Variants of a minibinder against a Flavobacteriales type 11 methyltransferase

The surface that the binder covered on its target, a type 11 methyltransferase from Flavobacteriales, was made of several strands, a loop rich in acidic residues and part of the C-terminal tail. The binder was a 70-residue minibinder that lay against this surface mainly through its first helix. All structures described here were predicted, and the binding outcomes were computed from their interfaces rather than measured.

Target sequence: MIEVYKTNILKKKQARRIKKQIKNRFPNYCIDFDLEDCDHILRIENFNDILDNDVIINMVQKQGFNIEILTDEISIVNI

Starting binder sequence: SLEELKARARKLRKYQWKLESKISRVKYAMKQQGETPELIAALNTNESMLFIARFKYNTTLRMIDEKENQ

In silico complex, binder last:
């Protein structure tokens, strides 16, 4: 399962801290950020199994950030 | 310009990530509900879109690399 989240995480050091916390709790999750995107994207992959969205959301919120699952609206790039 | 190419690559990467997420949800639904015609069609459509997006992304990365090595 792959989930993509919209956040308000702005700084690389904040993203690294959050990634470390998620990886410590879920060693099998693959975590990527795009902080230059207007939605400050967090991507998480767990191969062959579901993601615990509620725990991920709570972990990010505990650090003082907003997070939500990115909607299915697709940004148009050179249609 | 180099900055325009980098911005395009980021938009294409975000688009790929959204398609990958949707494909993973369709595959999970297939595991729970079976491979219905609707789920097979959704998988095929989104995998085709992802293939095109990856091609465009890789082309954009080659153009960036060429400009950085001029």
């Amino acid at each position: 399962m792959i989930e993509v989240y919209k956040t308000n995480i702005l700084k690389k050091k904040q993203a690294r801290r959050i990634k470390k916390q998620i990886k410590n709790r879920f060693p099998n999750y693959c975590i990527d950020f795009d902080l230059e995107d207007c939605d400050h994207i967090l991507r998480i992959e767990n191969f062959n199994d579901i993601l615990d969205n509620d725990v991920i959301i709570n972990m990010v919120q505990k650090q003082g950030f907003n997070i939500e699952i990115l909607t299915d609206e697709i940004s148009i790039v050179n249609i | 310009s180099l900055e325009e190419l980098k911005a395009r690559a980021r938009k294409l990467r975000k688009y790929q990530w959204k398609l990958e997420s949707k494909i993973s949800r369709v595959k999970y639904a297939m595991k729970q509900q079976g491979e219905t015609p609707e789920l097979i069609a959704a998988l095929n459509t989104n995998e085709s879109m992802l293939f095109i997006a990856r091609f465009k992304y890789n082309t954009t990365l080659r153009m960036i690399d060429e400009k950085e090595n001029q």

Each design was made from the running best, initially the starting binder, and its replacements were carried forward only if predicted binding improved.

The first design carried Y15F, at a binder tyrosine that rested against I74 in the target's tail. The predicted affinity conferred by Y15F about equalled that of the running best. Phenylalanine kept the contact with I74, although binder K18 lost its own, so the tyrosine hydroxyl seemed to contribute little.

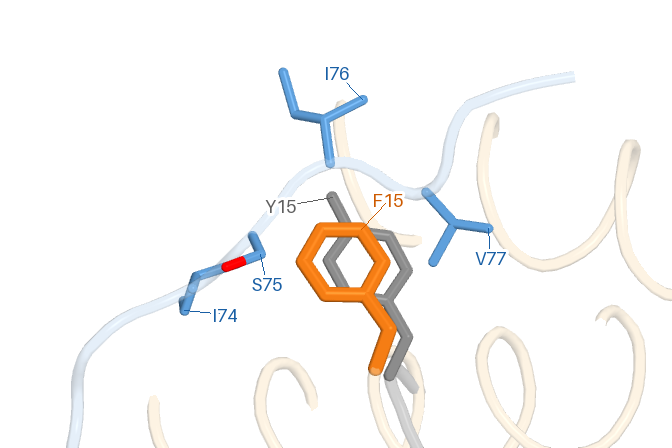
Y15F beside target I74 and I76, with the old side chain in gray, the new one in orange and target residues in blue. The close-ups each come from a single predicted structure, whose polar contacts are dashed; the text goes by what most predictions agree on, which may be fewer bonds.

S21V replaced a binder serine that touched target I2 and hydrogen bonded to its backbone. The variant was expected to bind about as well as the running best. Valine gave up the hydrogen bond and lay along target I2, E3 and V4, and this broader packing may have made up for the loss.

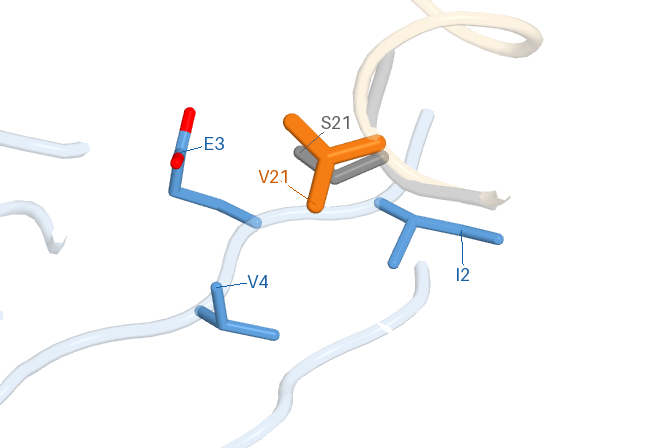
S21V beside target I2, E3 and V4.

K18V shortened a binder lysine that lay against target L70 and I74. In predicted binding, this design roughly matched the running best. Valine only grazed target V4 and L70, and binder R25 lost its salt bridge to target D72. The lysine's packing was apparently dispensable in this background.

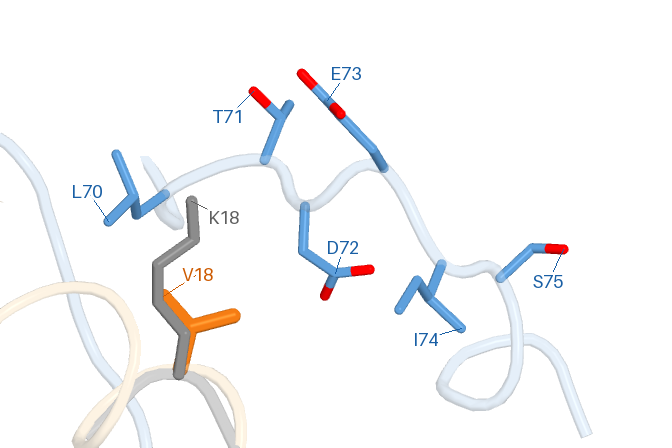
K18V near the target segment from L70 to S75.

R10P and K11M were made together. Binder R10 had only brushed target E36, and K11 had no consistent partner. With both replacements, the complex was predicted to be about as stable as before. The proline lightly touched target D34 and D37, and the methionine met target I76. Binder K14 gained contact with target I74 and binder K18 formed a salt bridge to target E3, while binder R25 lost its bridge to D72. Proline usually strains a helix, so gains and costs may have cancelled, but neither replacement was tested alone.

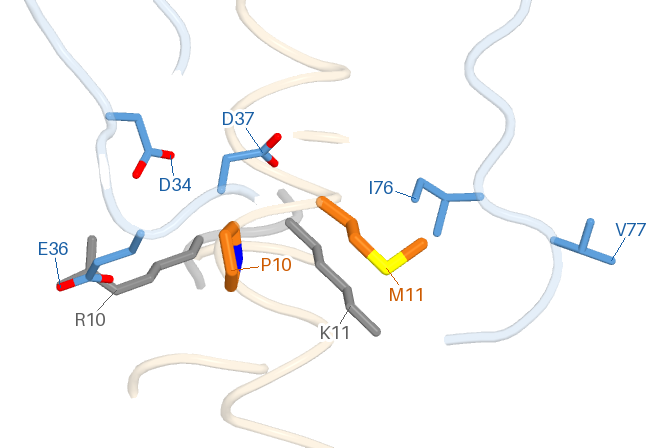
R10P and K11M with target D34, E36, D37 and I76.

R8E reversed the charge of a binder residue in marginal contact with target N78. According to the structural model, R8E left binding essentially unaffected. The glutamate found no lasting partner, and binder K18 lost contact with target I74. Position 8 was probably too peripheral for its charge to matter much.

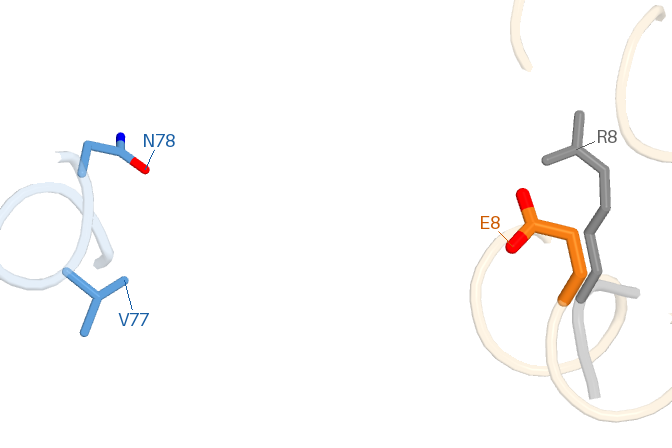
R8E near target V77 and N78.

R25K, also made on the starting binder, replaced an arginine that lay against target M1 and formed salt bridges with target E3 and D72. The predicted affinity conferred by R25K exceeded that of the running best, and the replacement was carried forward. Lysine kept the M1 contact and the bridge to E3 but not the one to D72. It may have fitted more easily beside the target's first strand, though the contacts alone did not explain the gain.

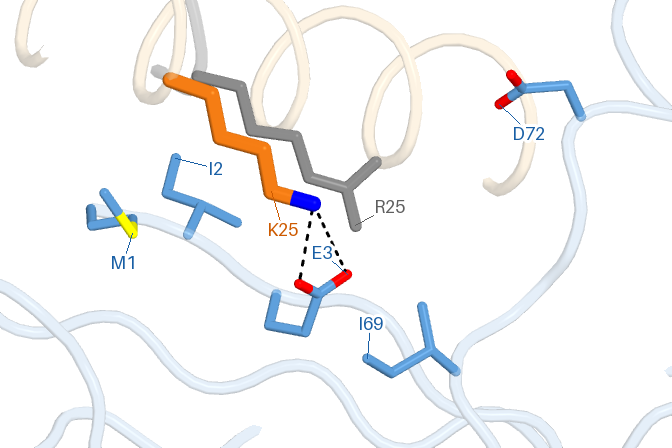
R25K with target M1, E3 and D72.

The next design combined S21G with K25V, removing the binder serine bonded to the backbone of target I2 and the lysine that met target M1 and E3. This variant was expected to bind far less tightly than the running best. The binder adopted a different pose, in which neither new residue held a consistent contact. Losing both attachments to the first strand was a plausible cause, and glycine may also have loosened the helix, but the effects could not be separated.

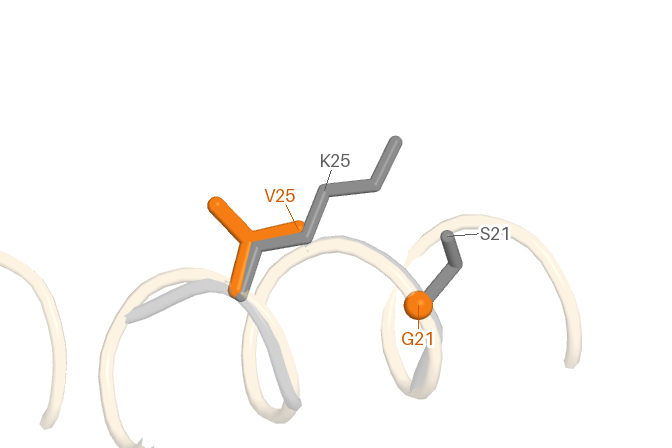
S21G and K25V, with the old binder laid onto the new pose and no target residue close enough to be drawn.

L12K was paired with K25W. Binder L12 had rested on target I79, while K25 had touched target M1 and paired with E3. In the predictions, this pair underperformed the running best by a wide margin. The binder could not be placed reliably, so there were no new contacts to read. Tryptophan was bulky and could not form the salt bridge, and lysine put a charge where leucine had met a hydrophobic partner; either might have been responsible.

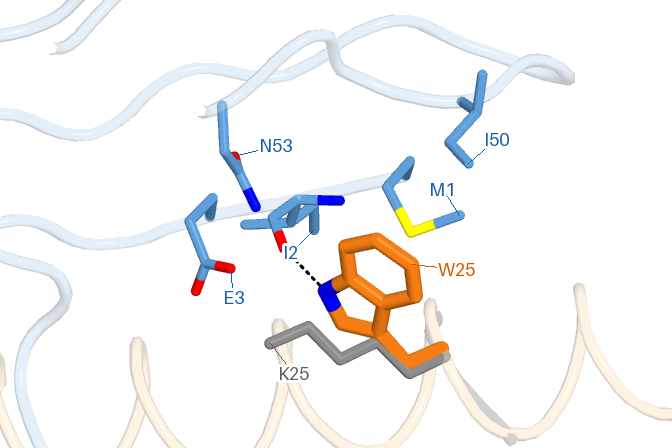
K25W with target M1, I2, E3 and I50.

K14Y and S24W also came together. Binder K14 had formed salt bridges with target D37 and D39 and touched I41 and L70, while binder S24 had sat against target M1 and I2, hydrogen bonded to the I2 backbone. With these replacements, the complex was predicted to be far less stable. No dependable binding arrangement emerged. Loss of the positive charge at the acidic loop, crowding at the first strand, or both could have accounted for this.

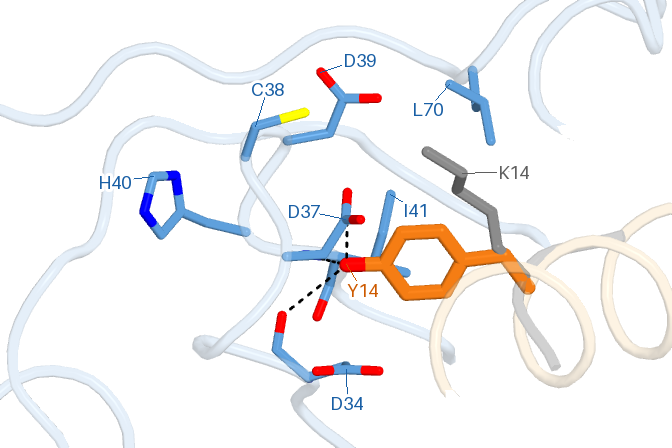
K14Y with target D37, D39, I41 and L70.

L12V trimmed the binder leucine that touched target I79. According to the structural model, L12V left binding about the same, and the R25K design remained the running best. Valine had no persistent contact with the target, which suggested that this touch on the tip of the tail was worth little.

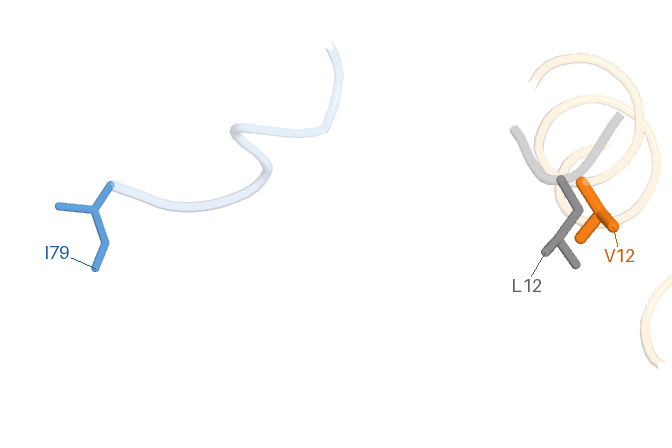
L12V near target I79.

S21H put a ring in place of the binder serine that hydrogen bonded to the backbone of target I2. The predicted affinity conferred by S21H trailed far behind that of the running best. The model gave no trustworthy placement of the binder. Since valine had earlier been tolerated without the hydrogen bond, the likelier problem was that histidine was too large to sit so close to the strand.

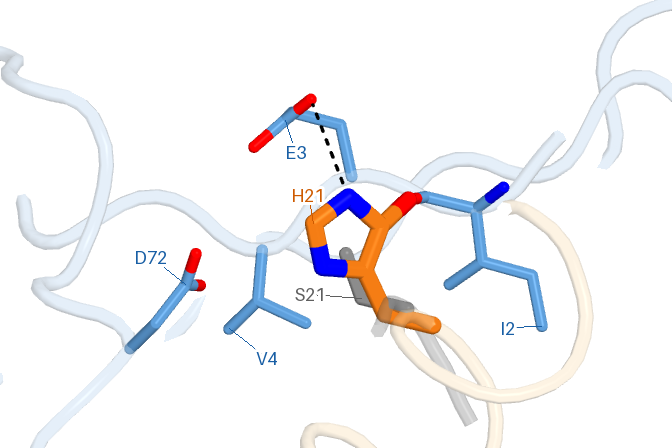
S21H with target I2, E3, V4 and D72.

R13K and K14R exchanged neighbouring basic residues of the binder. R13 had no regular partner, whereas K14 bridged to target D37 and D39 and lay against I41 and L70. The variant was expected to bind more tightly than the running best, and both replacements were kept alongside R25K. K13 rested on target D34, and R14 retained the salt bridges and the L70 contact. Binder W17 and L19 gained contacts with target F33 and I74, respectively, while binder R10 lost a salt bridge to target E36. Arginine's broad charged group may have suited the clustered aspartates, but neither replacement could be credited alone.

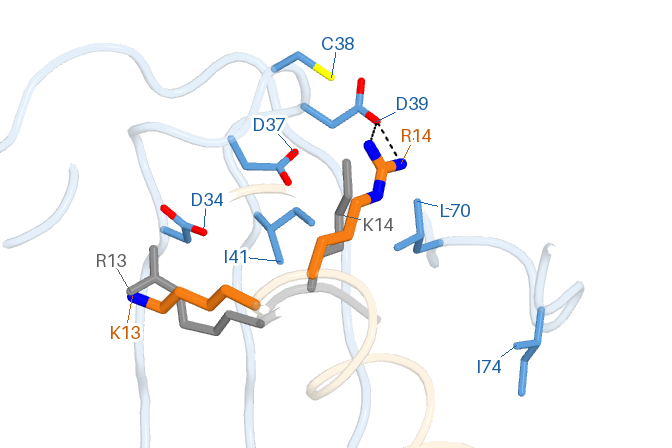
R13K and K14R with target D34, D37, D39 and L70.

Y15A removed the binder ring that now lay against target I74 and V77. In predicted binding, this design outperformed the running best and took its place. Alanine itself only skimmed target I74 and I76, but binder K18 gained a hydrogen bond to the backbone of target D72. On the binder's second helix, I52 met target I76, and K56 hydrogen bonded to that residue's backbone. Given that phenylalanine had changed little, removing the ring's bulk probably let the tail settle against both helices.

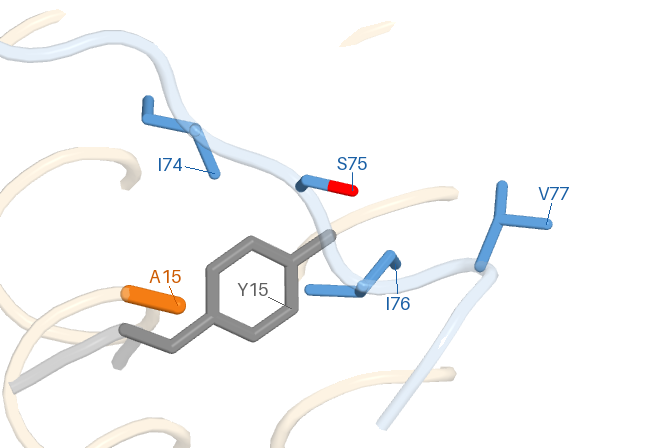
Y15A beside target I74, S75, I76 and V77.

Y28M replaced a binder tyrosine in contact with target M1 and I50. With this replacement, the modelled complex was about as stable as before, so the tyrosine stayed. Methionine kept I50 and exchanged M1 for target D49, and binder K18 gained a hydrogen bond to the backbone of target E73. A flexible hydrophobic side chain appeared to serve as well as a ring here.

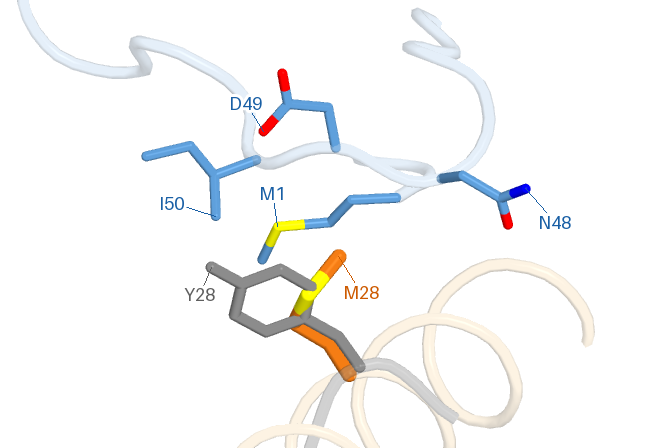
Y28M with target M1, D49 and I50.

R14F replaced the binder arginine that by now formed salt bridges with target D37, D39 and D72 and touched I41 and L70. According to the structural model, R14F greatly decreased binding. Phenylalanine retained only the I41 contact. Binder W17 lost target D32 and F33 while gaining V4, and binder K13 went from resting on target D34 to forming a salt bridge with it. Hydrophobic packing apparently could not substitute for a positive charge among these aspartates, in keeping with the design that contained K14Y.

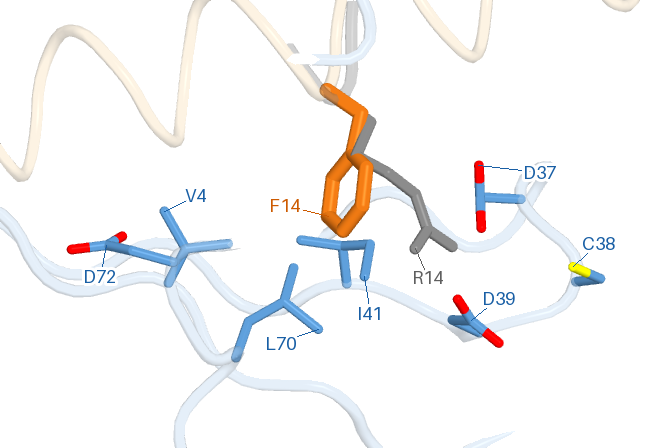
R14F with target D37, D39, I41 and D72.

E20F replaced the binder glutamate that formed a salt bridge with target R43. The computed affinity conferred by E20F fell far short of that of the running best. Phenylalanine made only glancing contact with target I2, and binder K13, R14 and W17 lost their packing against target D34, I41 and D32, respectively. The salt bridge probably helped hold this stretch of helix in position.

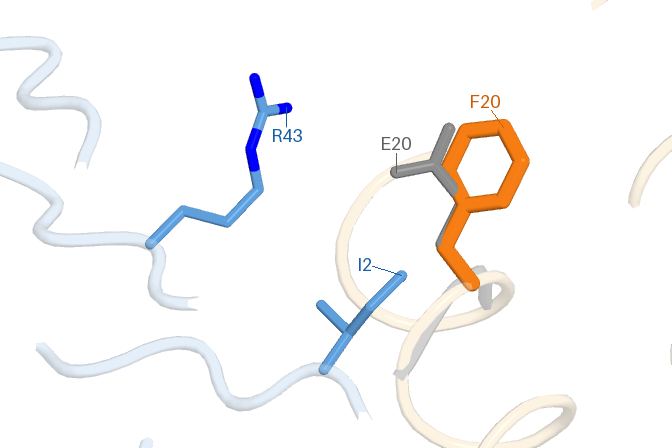
E20F with target I2 and R43.

W17V shrank the binder tryptophan that spread over target D32, F33, D34, I41 and R43. The variant was expected to bind far less tightly than the running best. Valine reached only target V4 and R43, and binder R14 lost target I41. Binder K13 traded packing for a salt bridge at target D34, and binder A53 met target I76, but these did not compensate. A small branched side chain presumably could not cover the strands as the broad indole ring had.

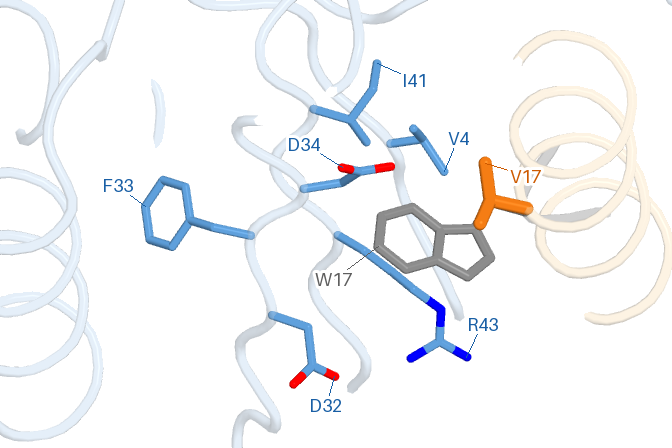
W17V with target V4, D32, F33, D34, I41 and R43.

The best design overall carried R13K, K14R, Y15A and R25K. It ranked far above the starting binder in predicted binding, and its interface was modelled with confidence.

Final binder sequence: SLEELKARARKLKRAQWKLESKISKVKYAMKQQGETPELIAALNTNESMLFIARFKYNTTLRMIDEKENQ

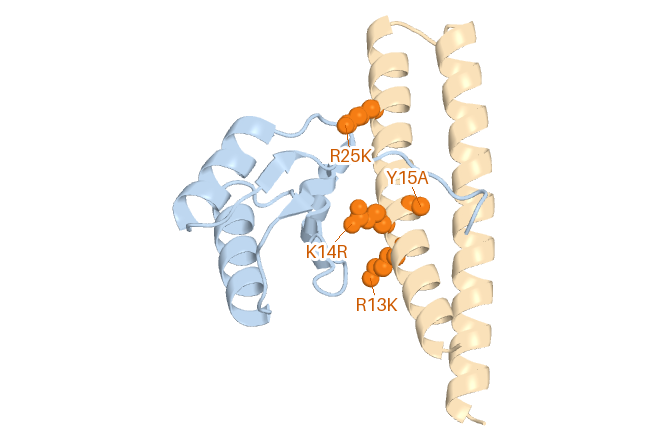
The whole final complex, with the target in pale blue, the binder in pale orange and side chains that differ from the start as orange spheres.

The predictions favored an interface carried by binder positions 14, 17 and 20: a positive residue facing target D37, D39 and D72, a tryptophan across the strands, and a glutamate paired with target R43. Arginine at 14 together with lysine at 13 ranked above the reverse order. Along the target's first strand, they favored small residues at binder 21 and 24, where serines bonded to the I2 backbone, and lysine over arginine at 25. Valine was also tolerated at 21, and position 24 was never changed alone. Alanine was preferred to a ring at binder 15, apparently leaving room for the target's tail to reach the second helix. Binder positions 8, 12, 18 and 28 each accepted a single replacement with little effect.

The predictions argued against replacing the charges at binder 14 or 20 with aromatic rings, shrinking W17, or putting a bulky residue at 21. They also disfavored valine or tryptophan at 25, glycine at 21, lysine at 12 and tryptophan at 24, though that evidence came only from paired replacements.